CcdB is a bacterial toxin, best known as a poison of DNA gyrase, and the target here is a version from Alphaproteobacteria. The site is made mostly of loops, with a short helical stretch and a little strand.

Target sequence: MAALDIHANPEPRTRGAMPYVIELQANLLSDLNTRLVAPLAPARLYKGAIPHLNPVIDIAGEPHVLLTHQMAALPARLFAAPPVANAEEHRYEIVAAVDFLVTGI

The starting design, a helical minibinder of 84 residues: NSLIDLLAEMNEEQLKDVLYDNMESVYKDAVEKGEDPVKAMRKYYDEMKAELEEFRKEGGDEKQFEKIMKTFEKVWDEFMKKIQ

Predicted structure:
Amino acid sequence: MAALDIHANPEPRTRGAMPYVIELQANLLSDLNTRLVAPLAPARLYKGAIPHLNPVIDIAGEPHVLLTHQMAALPARLFAAPPVANAEEHRYEIVAAVDFLVTGI
Amino acid sequence: NSLIDLLAEMNEEQLKDVLYDNMESVYKDAVEKGEDPVKAMRKYYDEMKAELEEFRKEGGDEKQFEKIMKTFEKVWDEFMKKIQ
């Protein structure tokens, strides 16, 4: 199962627009030296959400759009600090968004 | 050009705030890591210009390009003056 831990965006050049990233990689694969993540943008800043592809996740009382189509692999060492949140309550929507990105269904 | 697509949806006020926050994050991250912050800012500037040109090259809206570029340069000039 994917971890769905939410971290502060480790990339400073994009942190203002996308303050968080979410881990999409399965916990079973935690020994790999990379983590597959996707950015989260405040819904107030992003109007182009695509149904099924870009679900909304509440973080710190504010809605954020999951930019599933912008996933990237980052070094695992960037995620040693404790996560700021976890998206378990949105697991089905997130998994469906990844499925939609890959298969179009 | 995921960042550029987000920037293109912002009004001028949002755009200024976000771009300033991005620059501040780049500067502070370099200082925290013991790296040369001016060099990091120059790399950031070059990368942003390249991404904006790619947006235009790939058929991005010319009005959106001009808005982002003008605001980026203005915020850049103000930020770099502040840190000198």

The binder's first two helices lie against target residues P12 to M18 and L45 to K47, and its third faces the target's R13. Every structure and outcome here is a computer prediction, with nothing measured at the bench. Each variant is built on the baseline, the best design so far, and compared with it.

Problem: Binder L6, in helix 1, rests against target M18 and Y46, while D5 has no lasting contact. What do D5N and L6F do together?

Solution: The variant outperforms in silico and becomes the baseline. F6 keeps the old partners and adds target A17, A41 and L45, while N5 stays clear. The larger ring probably fills a hydrophobic hollow, though this pair alone cannot assign credit.

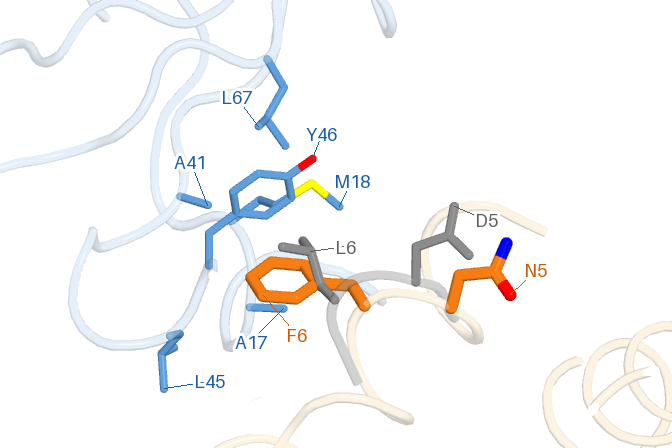
L6F and D5N with target A17, M18, A41, L45, Y46 and L67; old side chains are gray, new ones orange and target residues blue. Each close-up shows one of several predicted models, with close polar atoms joined by dashes; the description keeps to bonds found in a majority of the models.

Problem: Binder S2, early in helix 1, now only grazes target Q70. How does S2K fare?

Solution: It is predicted to diminish binding. The lysine finds no stable partner, and its charge may be a poor match for the largely nonpolar surface nearby.

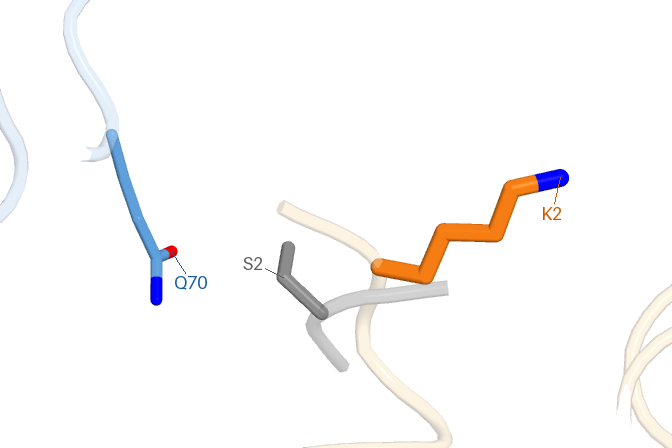
S2K with target Q70.

Problem: In helix 2, binder V18 sits against target G16, A17 and L45. In helix 3, binder E47 forms a salt bridge with target R13. What follows from V18L with E47D?

Solution: The modelled interface deteriorates sharply, leaving no reliable placement of the binder. Leucine may crowd a close fit, or the shorter aspartate may fall short of the arginine.

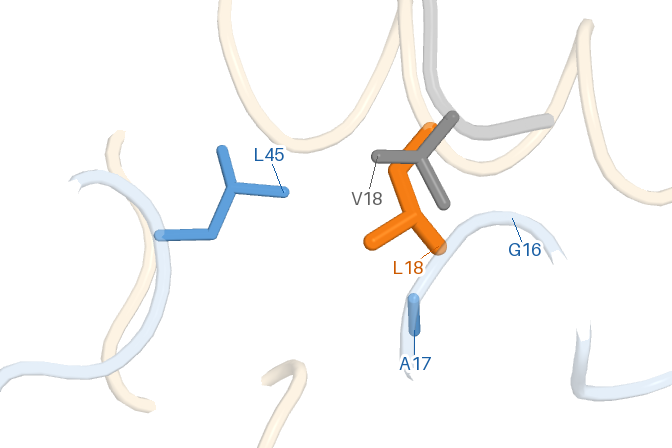
V18L with target G16, A17 and L45.

Problem: Binder Q14, in helix 2, hydrogen bonds to the backbone of target R44 and touches L45. What if Q14L is paired with E47I, at the partner of target R13?

Solution: The pair is predicted to be severely damaging, and the binder's position becomes uncertain. Neither hydrocarbon side chain can make its predecessor's polar interaction, so either could be responsible.

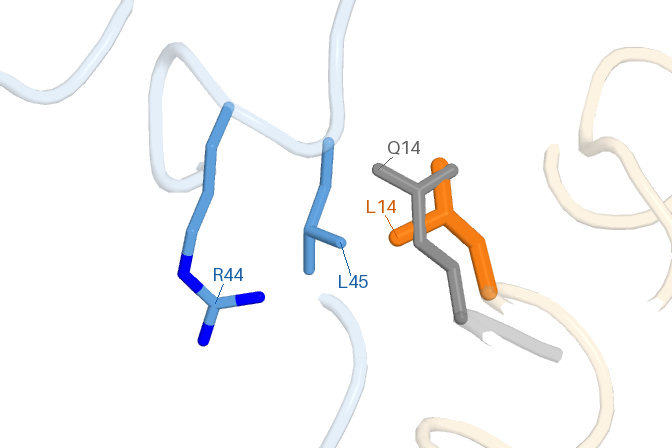
Q14L with target R44 and L45.

Problem: How do S2Y and Q14W fare, replacing the binder's serine near target Q70 and its glutamine beside target R44 and L45?

Solution: This variant underperforms in silico. Y2 meets Q70, and W14 lies against R44 and L45 while retaining the backbone hydrogen bond. New backbone hydrogen bonds appear nearby, and binder F6 trades target L45 for L67. The bulky rings may shift the fit, but the contacts offer no clear explanation.

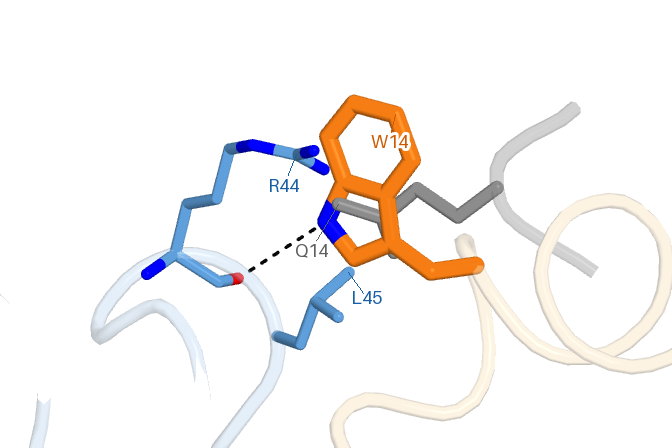
Q14W with target R44 and L45.

Problem: What about Q14E alone, at that same glutamine next to target R44 and L45?

Solution: The mutation is predicted to boost binding and joins the baseline. E14 gives up the backbone hydrogen bond, stays against L45 and forms a salt bridge with target K47. Glutamate has nearly the shape of glutamine, so its charge is the likely advantage beside these basic residues.

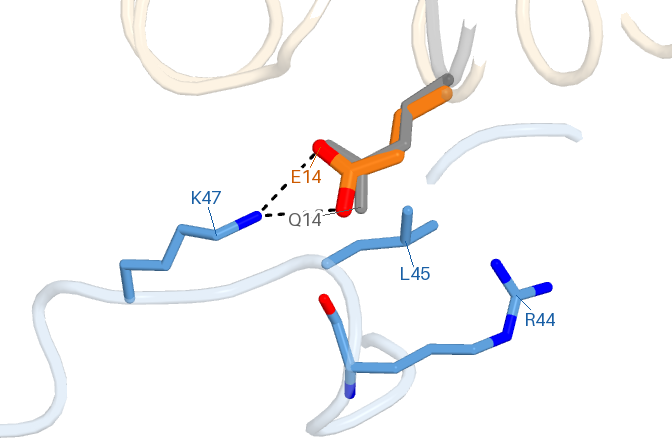
Q14E with target R44, L45 and K47.

Problem: Binder F6 contacts target A17, M18, A41, L45 and Y46, and binder E14 pairs with target K47. What happens with F6L and E14K?

Solution: The variant underperforms badly in silico, with no dependable model of the complex. It shrinks a hydrophobic contact and puts positive charge near target R44 and K47, and both may hurt.

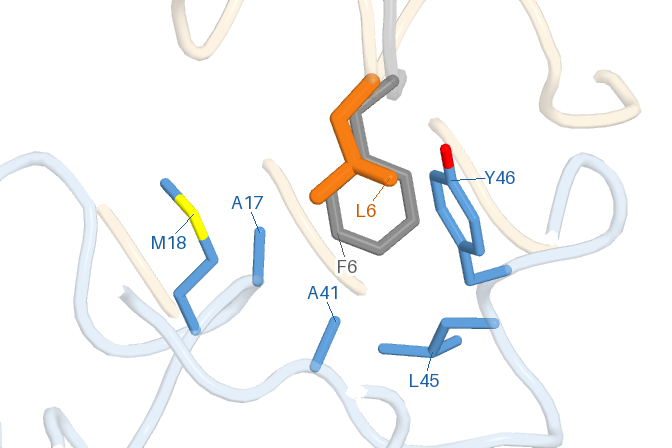
F6L with target A17, M18, A41, L45 and Y46.

Problem: And F6L by itself, replacing the ring that spans those same hydrophobic target residues?

Solution: It is predicted to be deleterious, though less so than the pair. Leucine reaches only target M18 and Y46. This supports L6F as the source of the first gain, and suggests that E14K added harm of its own.

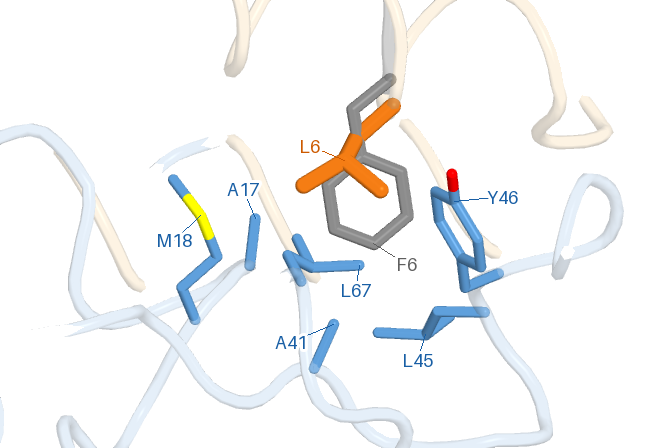
F6L with target A17, M18, A41, L45, Y46 and L67.

Problem: Binder E9, in helix 1, brushes target K47, and binder V18 meets target G16, A17 and L45. What comes of E9Q with V18I?

Solution: The combination is predicted to be neutral, so the baseline stands. I18 keeps valine's partners. Q9 lies against K47 and hydrogen bonds to its backbone, while binder E14 loses its salt bridge and binder S25 leaves target R15. Gains and losses may cancel.

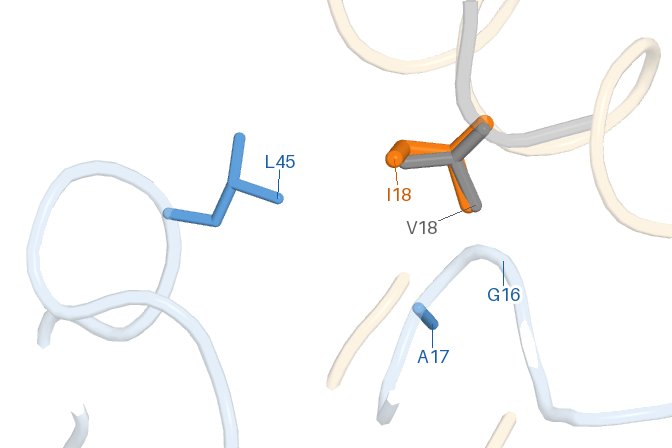
V18I with target G16, A17 and L45.

Problem: Binder L3, in helix 1, touches target T14, and F6 occupies the hollow around target A41 and Y46. How do L3Y and F6M compare?

Solution: They are predicted to be tolerated, without a gain, and are set aside. M6 keeps the ring's partners except target M18, which Y3 picks up along with A17. Binder S2 also hydrogen bonds to target Q70. The two new side chains may share the job of covering this patch.

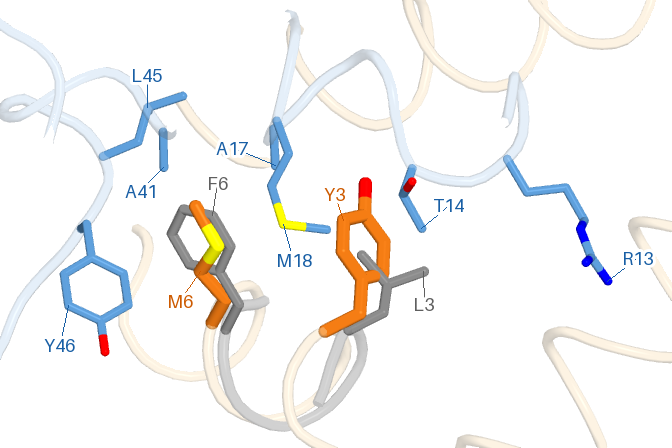
F6M and L3Y with target R13, T14, A17, M18, A41, L45 and Y46.

Problem: Binder M10, in the loop after helix 1, skims target A17 and L45, and binder E51, in helix 3, forms a salt bridge with target R13. What is the effect of M10R and E51W?

Solution: Predicted binding falls steeply, and no convincing arrangement emerges. Arginine brings charge to a nonpolar spot, while tryptophan removes an acid near R13. Their effects cannot be separated.

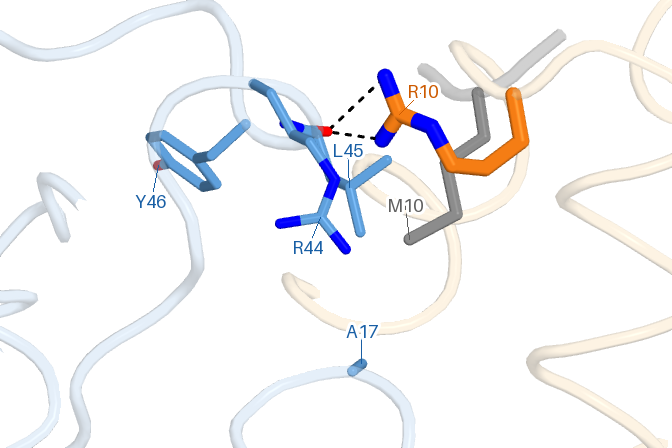
M10R with target A17, R44, L45 and Y46.

Problem: Binder T71, in helix 4, has no persistent contact with the target. Does T71V matter?

Solution: The modelled interface is essentially unchanged, and the mutation is not kept. Valine is similar in size and likewise stays off the target.

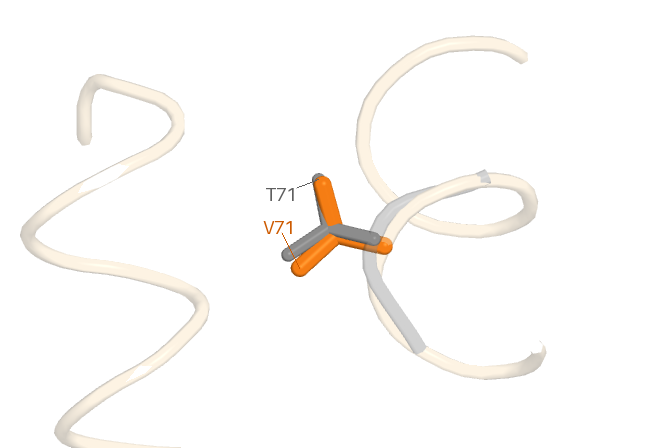
T71V, with no target residue close enough to draw.

Problem: Binder S2 still makes only glancing contact with target Q70. What does S2F do?

Solution: Phenylalanine is predicted to be advantageous and enters the baseline. It reaches target M18, Y46, L67 and Q70, apparently extending the hydrophobic contact around binder F6. Lysine lacks such a flat, nonpolar face. Tyrosine reached only Q70, perhaps because of its hydroxyl or the accompanying Q14W.

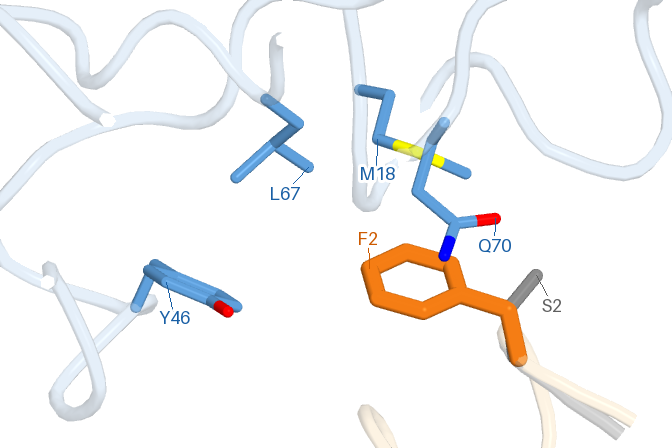
S2F with target M18, Y46, L67 and Q70.

Problem: Binder M10 now just brushes target A17. How does M10L fare?

Solution: The swap is predicted to be neutral, and methionine stays. Leucine settles against target L45, a chemically compatible contact that seems to add little by itself.

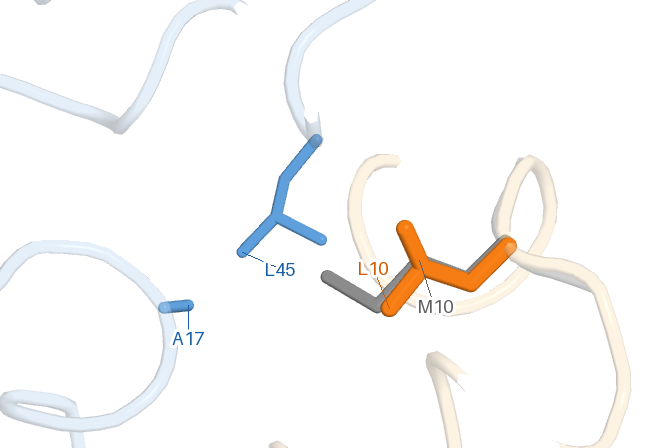
M10L with target A17 and L45.

Problem: Binder E47 holds its salt bridge with target R13. What happens with E47I alone?

Solution: It is predicted to be strongly deleterious. Isoleucine makes no lasting contact with the target, which points to the charge pair as an anchor. This mutation could have been enough to sink the earlier variant with Q14L.

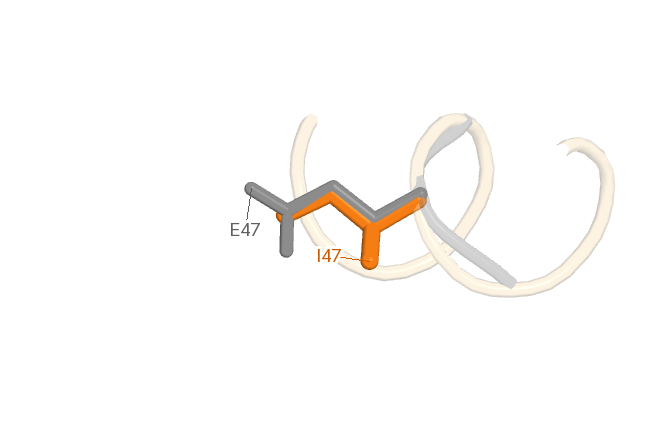
E47I, with the old binder laid onto the new pose and no target residue close enough to draw.

Problem: Binder W76, in helix 4, sits away from the interface. What does W76H change?

Solution: Predicted binding hardly moves, and the baseline is retained. Histidine also stays clear of the target. The result says little about how the smaller ring affects the binder's own stability.

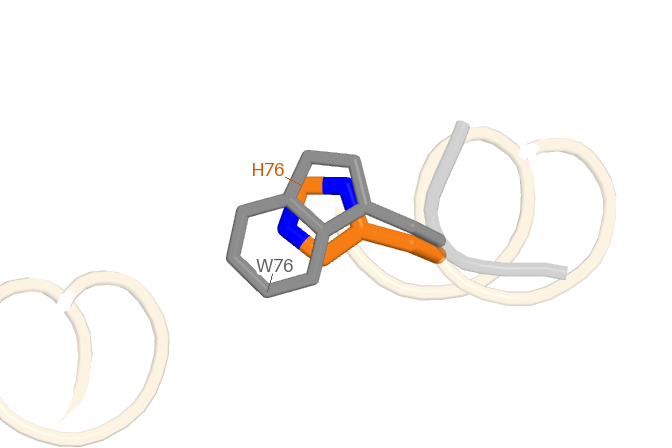
W76H, with no target residue close enough to draw.

Problem: Binder Y44, in helix 3, lies against target R13. What is the result of Y44F?

Solution: It is predicted to be tolerated but brings no advantage, so tyrosine remains. Phenylalanine keeps the contact, suggesting that the ring serves the arginine well enough without a hydroxyl.

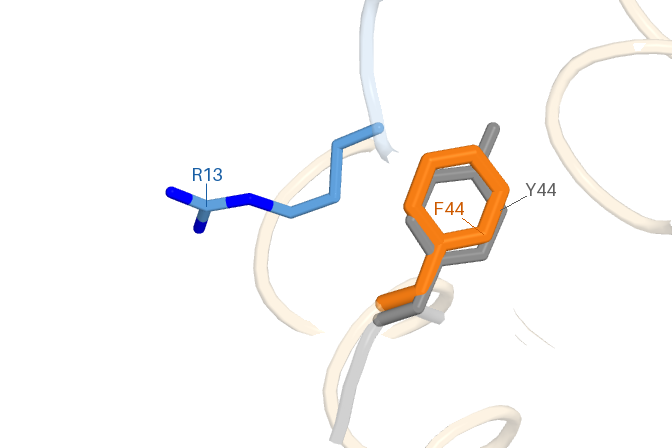
Y44F with target R13.

Problem: Binder L3 touches target T14, and binder M10 skims target A17. How do L3M and M10L perform together?

Solution: The modelled interface improves, and both are carried forward. M3 reaches A17 as well as T14, and L10 meets target L45. Since M10L alone was neutral, the gain probably comes from the longer, flexible methionine at position 3, by itself or in concert with L10.

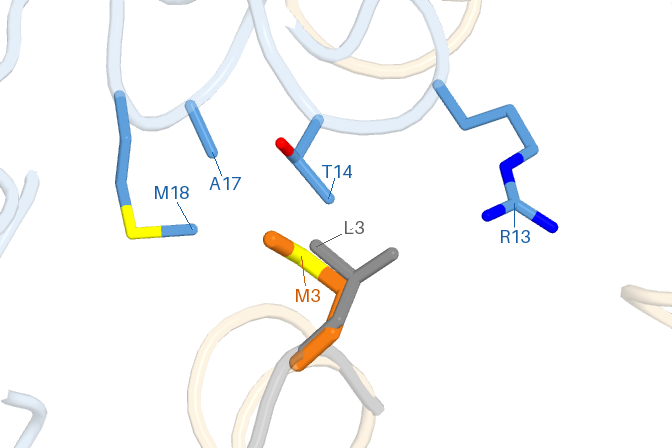
L3M with target R13, T14, A17 and M18.

Problem: In helix 2, binder D17 has no regular target partner, and S25 rests against target P12 and R15. What do D17E and S25A bring?

Solution: The variant performs about as well as the baseline in silico and is not adopted. A25 keeps serine's contacts, and E17 gains a salt bridge with target R44. The contacts do not explain why that bridge brings no net gain.

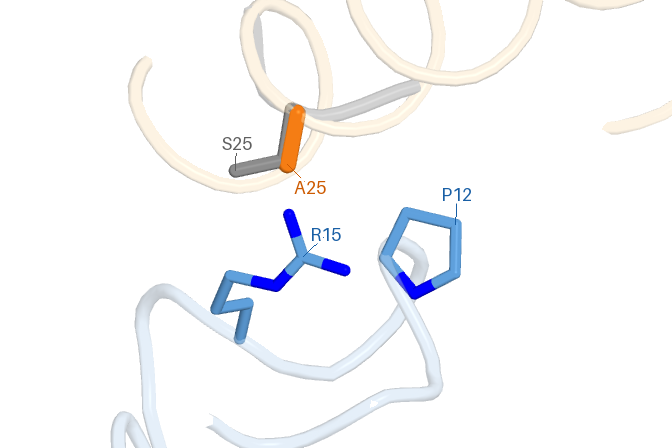
S25A with target P12 and R15.

The best design overall carries S2F, L3M, D5N, L6F, M10L and Q14E. It far outperforms the starting design in silico, and its interface is predicted with confidence.

Final sequence: NFMINFLAELNEEELKDVLYDNMESVYKDAVEKGEDPVKAMRKYYDEMKAELEEFRKEGGDEKQFEKIMKTFEKVWDEFMKKIQ

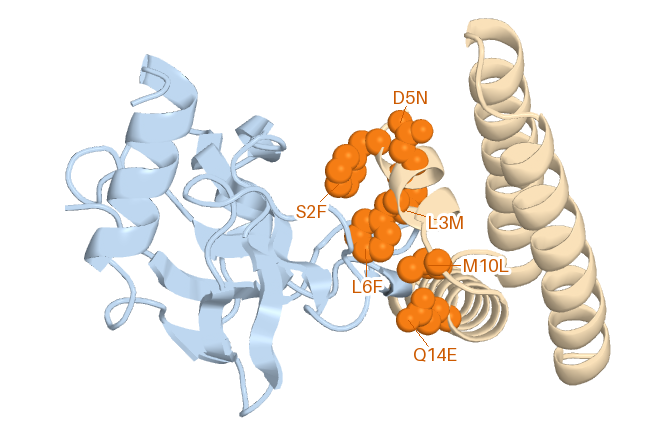
The final complex, with the target pale blue, the binder pale orange and side chains that differ from the start as orange spheres.

The predictions favor a binder that covers the target's hydrophobic patch of A17, M18, A41, L45, Y46 and L67. Phenylalanines at binder positions 2 and 6 do much of this, supported by methionine at 3, leucine at 10 and valine at 18. Along helix 2, binder N22 hydrogen bonds to the backbone of target R13 and G16, and S25, V26 and D29 meet target P12, though none of these was varied alone.

The models also favor glutamate at binder position 47 facing target R13, with an aromatic ring at 44 alongside, and glutamate at 14 near target K47. They disfavor isoleucine at 47, leucine at 6 and lysine at 2. Positive charge at 10 or 14 looks risky too, although it appeared only alongside other mutations. Extra contacts alone do not guarantee better predicted binding, and the mutations in helix 4 make little difference.